# Mutating an antibody Fv against DNA polymerase subunit beta

Target, DNA polymerase subunit beta from Alphaproteobacteria (possibly a single domain): MIDERNIQQIGTLLAEAIGPSRIILFGSFARGDAREESDLDLLVVEPAVENRVREITRLQQLLRPLRIPVDLLVCSVAEMEERRTYSSGAIYWALQEGRIIHDSLG

Starting Fv, with heavy (HC) and light (LC) chains each numbered sequentially: VH: QVQLVQSGAEVKKPGASVKLSCKASGFTSLDYPISWVRQAPGQGLEWMGEINMKYLFANYAQKFQGRVTITADTSTSTAYMELSSLRSEDTAVYYCARVLYEPNELVPGGLIFYIDSWGQGTLVTVSS VL: DIQMTQSPSSLSASVGDKVTITCHASQGINNNLAWYQQKPGKAPKPLIYAASSLHSGVPSRFSGGGSGADYTLTISSLQPEDFATYYCQQSYTLPVTFGQGTKVEIK

In silico complex, binder last:
């Protein structure tokens, strides 16, 4: 059972691995209707992202020893600003429905 | 060689709390959990929770949520488990155990976790 | 939670017998299965991890098998020191769960 303290610890661990970042909780945990089997949905916003798949893999590998089922999305600040104006896709909905759990972007 | 040495036996009254310690030696890395598992007299093994010694990140079994707190002191390589609001059914031997992990050959990116070492156990008796 | 069902709950066998203990998980666990031996008054001792890998120092008469949801512990030739209770454990998902145990008695 993932609780708010665990969620904040995950945000801190990710931020330490990335540096300047914004981490947004979305999905069932953000809505307050998560079930025991629910994955933790996180959007990670970084200043720049050279390879999204490789970055998702790196961050997922960091979290695997903690035994928490996490779904990660990763985008750049530029993508975040672009997606605010287009109503489609998982990143757009994460930005609309999500709750910021860590923010160290300037 | 990893060794886990636990604190001594405890006798408690219902409603009290107990805090047990588990000192680890022979660690080559802090990046693995210390698990707490209990065994009531004549019963099987019951997992209570664990803490990753590097990240100090704890996971708990739902049955114990709200009554158990697992912490650690990395400077002394010691894990702690505190159980509150004790009842007679909490009488058990409490073990700490080191958990290792390795890549799962069947699942790309997955891990296999397992206990490689157990502490000697601490008897906690809860009686009026 | 993943339920772990061991069978049999107890057995009696003679020195030299082949003993097989089974462990059924309520879902597939991708070889996240371990076996432990526990003697009265002692902490559990690791035997097998990853379904079939022997821990260091474990006699070769112990072996593990199975896959998916169904796993076995085999003792090829039972010795007097093998009198113990044996537990399986899944660690595929939290909470970690154990089987109820199998008590092995020497005739």
């Amino acid at each position: 059972m993932i609780d708010e303290r665990n969620i904040q610890q995950i945000g801190t661990l990710l931020a330490e691995a990335i540096g300047p970042s914004r981490i947004i909780l979305f999905g069932s945990f953000a809505r307050g209707d998560a079930r025991e089997e629910s994955d933790l949905d996180l959007l990670v916003v970084e200043p720049a992202v050279e390879n999204r798949v490789r970055e998702i893999t790196r961050l997922q590998q960091l979290l695997r020893p903690l035994r928490i089922p996490v779904d990660l999305l990763v985008c750049s600040v530029a993508e975040m600003e672009e997606r605010r104006t287009y109503s489609s896709g998982a990143i757009y909905w994460a930005l609309q429905e999500g709750r910021i759990i860590h923010d160290s972007l300037g | 060689q990893v060794q886990l040495v636990q604190s001594g036996a405890e006798v408690k009254k219902p409603g009290a709390s107990v805090k047990l310690s588990c000192k680890a030696s022979g660690f080559t890395s802090l990046d693995y959990p210390i698990s707490w598992v209990r065994q009531a007299p004549g019963q099987g093994l019951e997992w209570m929770g664990e803490i990753n010694m590097k990240y100090l990140f704890a996971n708990y079994a739902q049955k114990f949520q709200g009554r158990v707190t697992i912490t650690a002191d990395t400077s002394t390589s010691t894990a702690y488990m505190e159980l509150s609001s004790l009842r007679s059914e909490d009488t058990a031997v409490y073990y700490c155990a080191r958990v290792l992990y390795e890549p799962n050959e069947l699942v790309p990116g997955g891990l296999i976790f397992y206990i490689d070492s157990w502490g000697q156990g601490t008897l906690v008796t809860v009686s009026s | 939670d993943i339920q772990m069902t061991q069978s049999p709950s107890s057995l009696s066998a003679s020195v030299g017998d082949k003993v097989t203990i089974t462990c059924h998980a309520s879902q597939g666990i991708n070889n996240n299965l371990a076996w432990y031996q526990q003697k009265p008054g002692k902490a559990p001792k690791p035997l097998i991890y990853a379904a079939s890998s022997l821990h260091s120092g474990v006699p070769s008469r112990f072996s593990g098998g199975g896959s998916g949801a169904d796993y076995t512990l085999t003792i090829s030739s039972l010795q007097p020191e093998d009198f113990a209770t044996y537990y399986c454990q899944q660690s595929y998902t939290l909470p970690v769960t154990f089987g109820q145990g199998t008590k092995v008695e020497i005739k």

All structures and binding effects below were computed, and none was measured.

## 1. LC S91G

LC S91, in CDR-L3, hydrogen-bonded to target R67 through both backbone and side chain. The predicted call on S91G was sharply reduced binding. The candidate had no reliable pose, perhaps because this background needed the serine hydroxyl. The starting design remained the template.

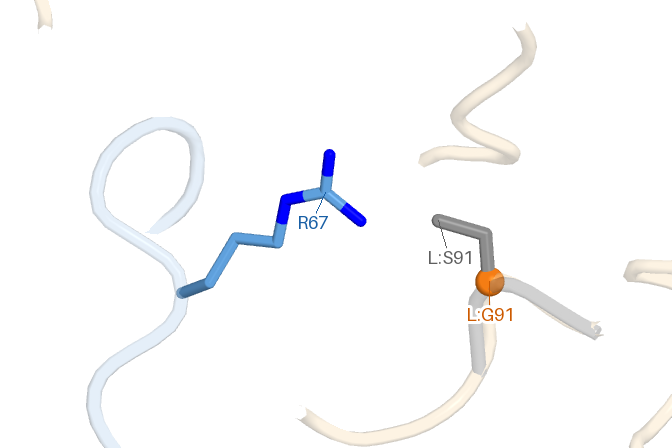
LC S91G by target R67, overlaid on the template's pose, with the old side chain gray, the new one orange and target residues blue. The close-ups each come from a single predicted structure, whose polar contacts are dashed; the text follows the consensus of the predictions, so the two can differ.

## 2. HC P33A + LC S91G + LC T93S

This candidate combined the mutation at LC S91, the R67 partner, with two at positions lacking steady target contact, HC P33 (CDR-H1) and LC T93 (CDR-L3). With all three made, binding would probably be improved.

LC G91 kept the backbone bond to R67, while HC A33 and LC S93 formed no steady contacts. Since S91G alone had fared badly, one or both companions may have helped the loops accommodate it. This became the template.

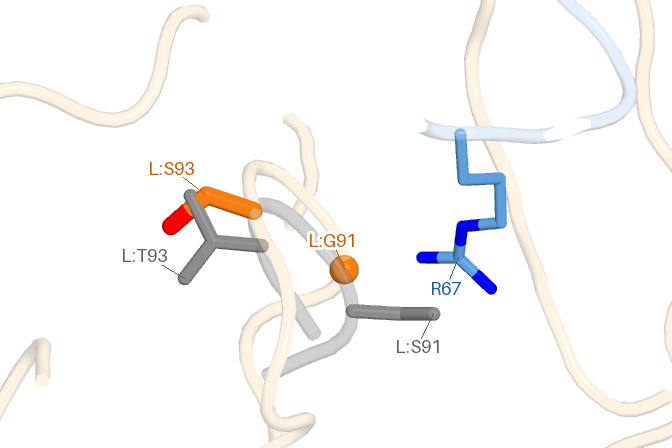
LC S91G + LC T93S, with target R67.

## 3. HC N59Q + HC Y101L + HC F113W

HC N59 (CDR-H2) hydrogen-bonded to the backbone of target L66. In CDR-H3, Y101 lay against target P65, and F113 against P65 and R67. The predicted effect on binding was negative.

The replacements kept those contacts, but HC Y55 lost target L66. The altered shapes may have shifted the fit. The template stayed.

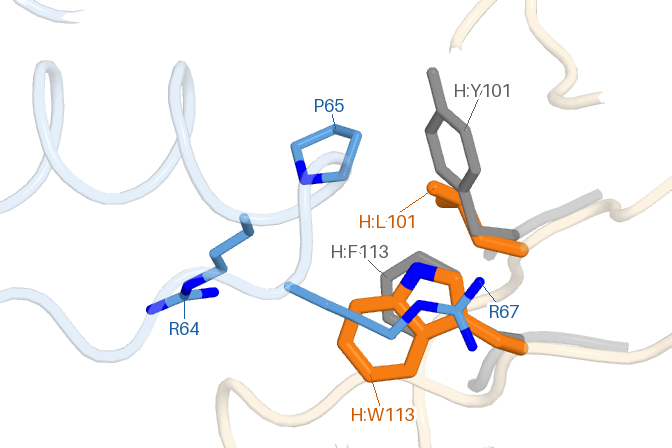
HC F113W + HC Y101L, with target R64, P65 and R67.

## 4. HC Y55R

HC Y55, in CDR-H2, rested on the helical target residues L13 and L66. Y55R was predicted to reduce binding greatly, and its placement was uncertain. A pair of leucines probably suited an aromatic ring better than a flexible, charged side chain. The mutation was dropped.

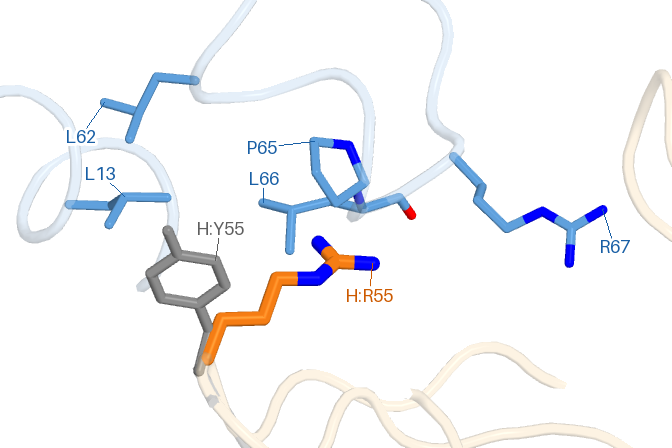
HC Y55R overlaid on the template's pose, near target L13, L62, P65 and L66.

## 5. HC Y101H + HC F113K + LC G91S

HC Y101 and F113 covered target P65, while F113 and the LC G91 backbone met R67. These mutations would probably leave binding severely compromised.

No dependable pose emerged. Lysine beside R67 could have been repelled, although the combination left the cause open. The template was unchanged.

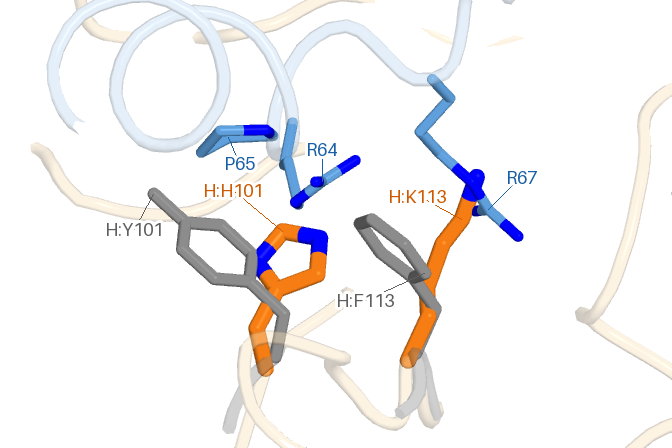
HC F113K + HC Y101H overlaid on the template's pose, with target R64, P65 and R67.

## 6. HC T28S

HC T28, in CDR-H1, had no lasting target contact. The computed effect of T28S was about neutral. Serine made no steady contact either, so the lost methyl group probably mattered little. T28 was retained.

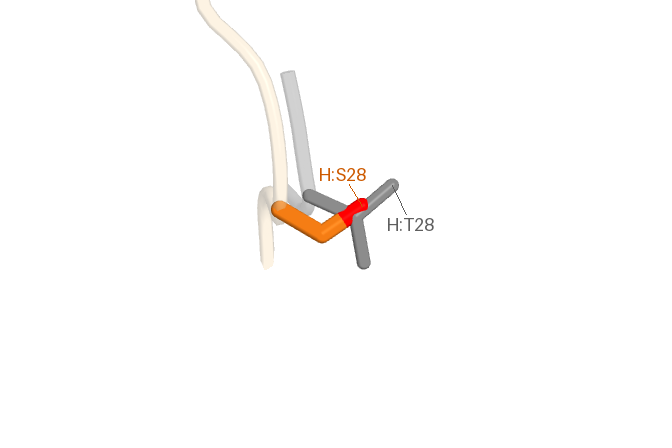
HC T28S, with no target residue close enough to draw.

## 7. HC V99Q + HC L111D

In CDR-H3, HC V99 grazed target R67, and L111 leaned on R64 and P65. The predicted call was reduced binding.

Q99 gained a hydrogen bond to R67. D111 still touched R64 and formed a salt bridge with it, but lost P65. The new polar bonds may not have repaid the cost of shedding water and uncovering the proline. Neither mutation was kept.

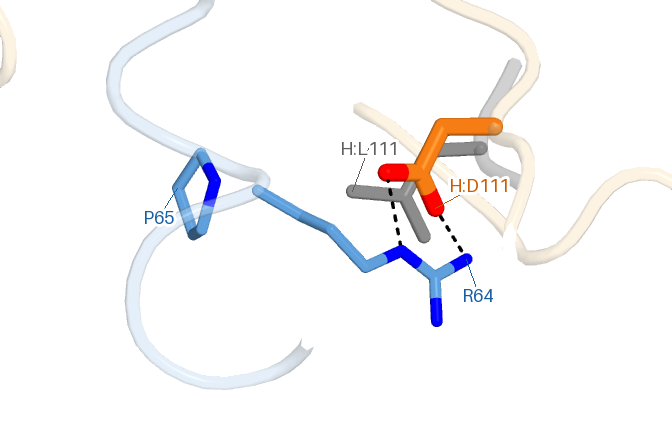
HC L111D, with target R64 and P65.

## 8. HC F57H + HC N59Q

HC F57, in CDR-H2, nestled among target N6, Q9, I10, L66 and I68, while HC N59 bonded to the L66 backbone. With this pair, binding would probably be badly compromised.

The model could not place the candidate with confidence. A smaller, more polar ring likely suited this largely hydrophobic patch poorly, though N59Q could have contributed. The template stood.

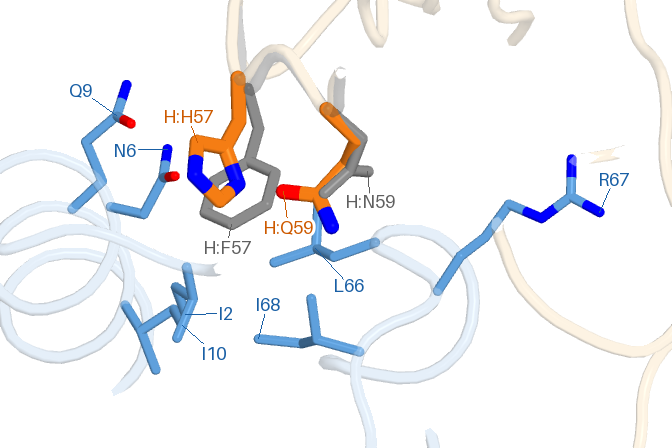
HC F57H + HC N59Q overlaid on the template's pose, with target N6, Q9, I10, L66 and I68.

## 9. HC Y101R

The HC Y101 ring sat against target P65. The predicted effect of Y101R was strongly negative. The Fv adopted a different pose, with R101 hydrogen-bonded to target Q8. Replacing ring packing with a positive charge may have unsettled the original arrangement. Y101 stayed.

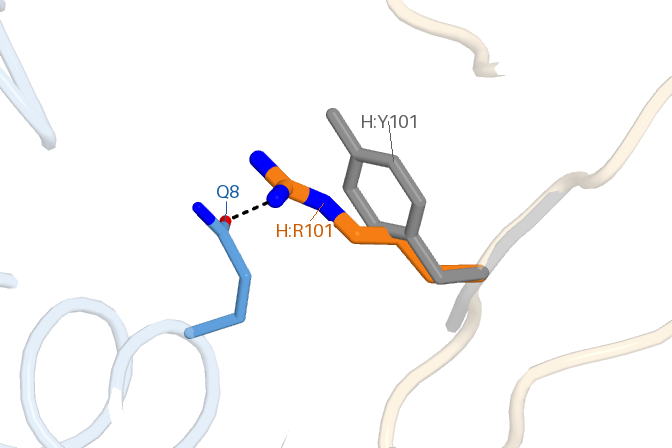
HC Y101R with target Q8, the old binder overlaid on the candidate's pose.

## 10. HC Y55G + HC N59S + LC L94F

HC Y55 covered target L13 and L66, HC N59 bonded to the L66 backbone, and LC L94 (CDR-L3) lay along R67. The prediction was a steep drop in binding, with no trustworthy pose.

Glycine offered nothing to cover the leucines, which fitted the Y55R result, but the other mutations may have shared responsibility. All were discarded.

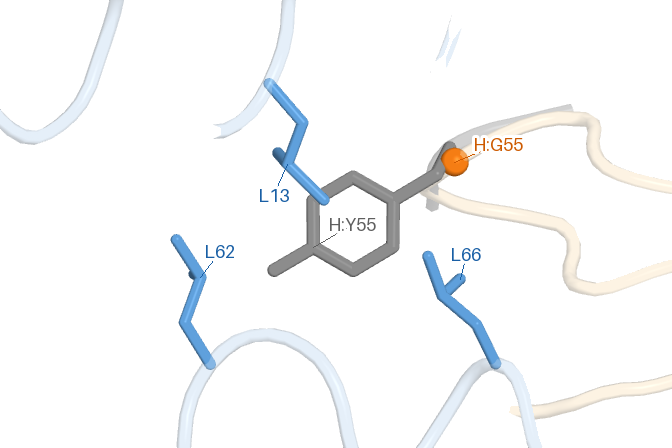
HC Y55G overlaid on the template's pose, with target L13, L62 and L66.

## 11. HC N52R + HC F57L

HC N52, in CDR-H2, touched target L66, and HC F57 filled the patch formed by N6, Q9, I10, L66 and I68. Together, the mutations would probably weaken binding greatly.

The pose was unresolved. Arginine may have crowded L66, or leucine may have underfilled the space left by the ring. The template carried on.

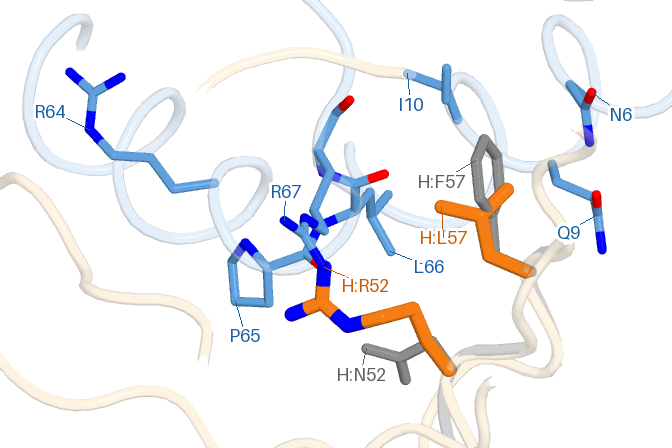
HC F57L + HC N52R overlaid on the template's pose, with target N6, Q9, I10 and R64 through R67.

## 12. HC Y101F + HC F113Y + LC L94T

HC Y101 and F113 shared target P65, and F113 joined LC L94 against R67. The modelled effect on binding was negative.

F101 kept P65. Y113 and T94 still touched R67 and added hydrogen bonds to the backbones of R64 and R67, respectively, but Y113 lost P65. As in candidate 7, polar bonds seemed a poor exchange for nonpolar packing. None was adopted.

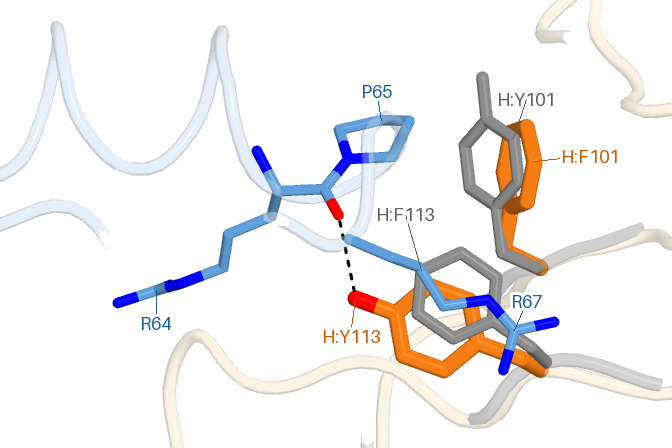
HC F113Y + HC Y101F, with target R64, P65 and R67.

## 13. HC F113W

HC F113, which contacted target P65 and R67, was now mutated alone. The predicted call was weaker binding.

W113 kept both contacts, but HC N52 lost L66 and HC L111 lost P65. The larger ring probably displaced nearby packing, which could also partly explain candidate 3. F113 remained.

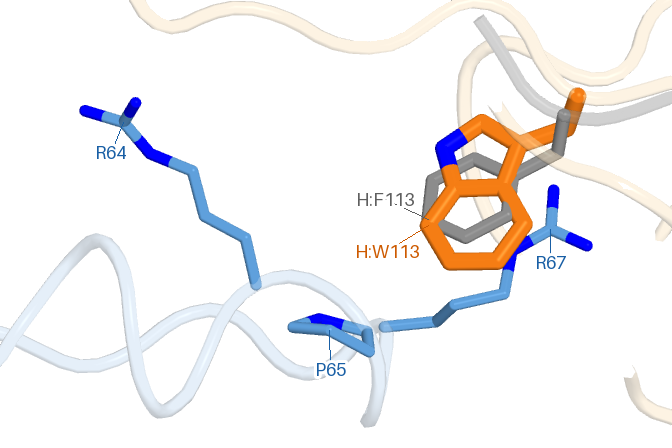
HC F113W, with target R64, P65 and R67.

## 14. HC L56R + HC F57Y + LC L94M

In CDR-H2, the HC L56 backbone bonded to target Q9, and F57 occupied the patch around I10, L66 and I68. LC L94 flanked R67. Binding would probably be heavily compromised by this set.

No convincing pose was found. Even an added hydroxyl may have been too much for the F57 site, though that mutation was not isolated. The template held.

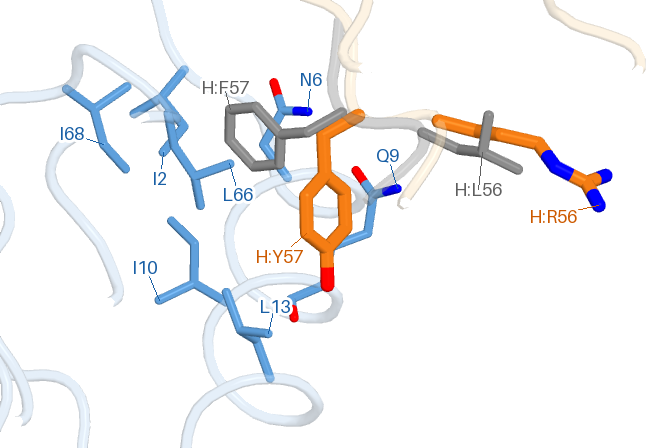
HC F57Y + HC L56R overlaid on the template's pose, with target N6, Q9, I10, L13, L66 and I68.

## 15. HC G110E

HC G110, in CDR-H3, only brushed target R64. The predicted effect of G110E on binding was positive.

E110 made no steady contact, so the contacts did not explain the gain. Longer-range attraction to the target's arginines or a less flexible loop were possibilities. This candidate became the template.

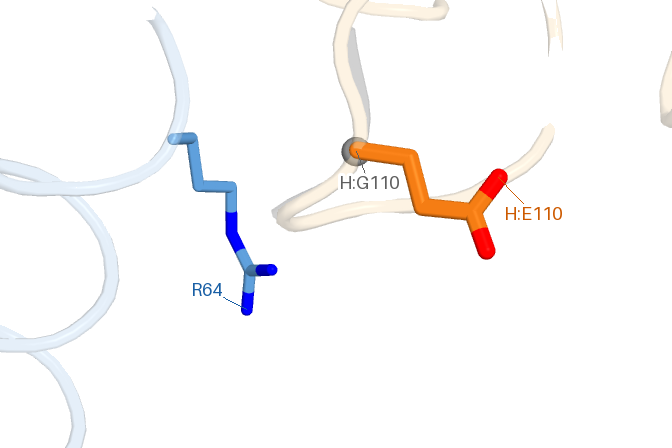
HC G110E, with target R64.

## 16. HC F113V + LC L94R

HC F113 and LC L94 both pressed against target R67, with F113 also on P65. The predicted call was much weaker binding, without a settled pose.

Valine may have left a gap, and the new arginine may have repelled R67. Both were dropped.

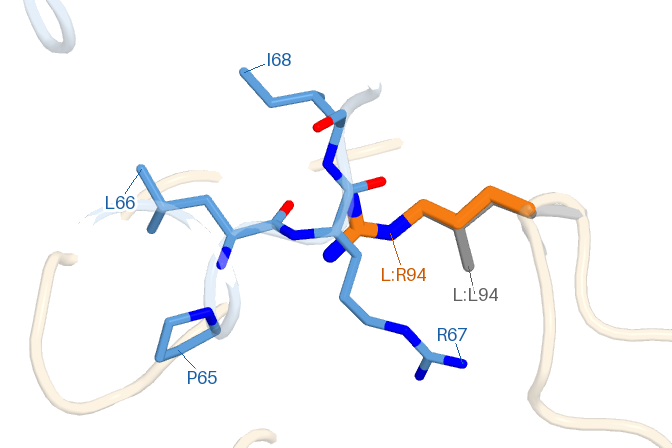
LC L94R overlaid on the template's pose, with target P65, L66, R67 and I68.

## 17. HC N52H + HC N59V

HC N52 touched target L66, and HC N59 hydrogen-bonded to that residue's backbone. With both mutated, binding would probably be improved.

H52 lay against P65, while V59 gave up the hydrogen bond and made only light contact with L66 and I68. A ring on the proline and a nonpolar neighbor for the hydrophobic patch may have outweighed the lost bond, but their shares could not be separated. Both were kept.

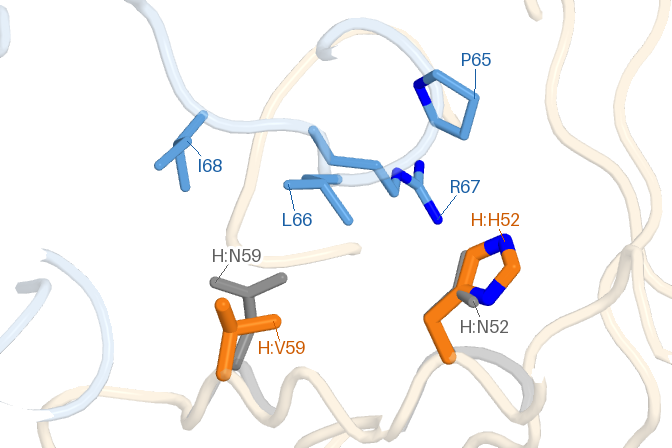
HC N59V + HC N52H, with target P65, L66, R67 and I68.

## The final design

Candidate 17 was the best overall, with a confidently modelled interface and far better predicted binding than the start. It carried HC P33A + N52H + N59V + G110E and LC S91G + T93S.

Final sequence: VH: QVQLVQSGAEVKKPGASVKLSCKASGFTSLDYAISWVRQAPGQGLEWMGEIHMKYLFAVYAQKFQGRVTITADTSTSTAYMELSSLRSEDTAVYYCARVLYEPNELVPGELIFYIDSWGQGTLVTVSS VL: DIQMTQSPSSLSASVGDKVTITCHASQGINNNLAWYQQKPGKAPKPLIYAASSLHSGVPSRFSGGGSGADYTLTISSLQPEDFATYYCQQGYSLPVTFGQGTKVEIK

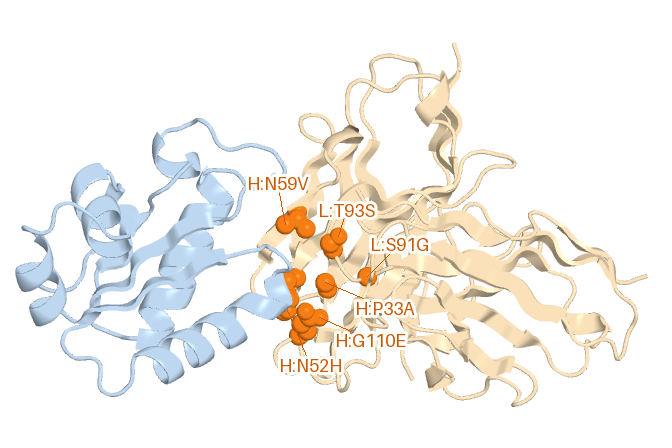
The final complex, with the target pale blue, the binder pale orange and side chains that differ from the start as orange spheres.

## What this target wants

The predictions favored aromatic and nonpolar cover for the target's helical surface. HC Y55 lay on L13 and L66, and HC F57 among N6, Q9, I10, L66 and I68. HC H52, Y101, L111 and F113 surrounded P65, with phenylalanine preferred over the bulkier tryptophan at 113.

Target R67, in a loop, was held by a salt bridge from HC E50, a backbone bond from LC G91, and packing from HC F113 and LC L94. The backbones of HC L56, A58 and G109 bonded to target Q9, N6 and R64, respectively. Glutamate was favored over glycine at HC 110, and valine was accepted at HC 59 alongside H52.

The predictions disfavored arginine at HC 55 or 101, every combination that replaced HC F57 or LC L94, and those that traded P65 packing for polar bonds. They favored glycine at LC 91 only in the company of HC P33A + LC T93S, and disfavored it as a lone mutation.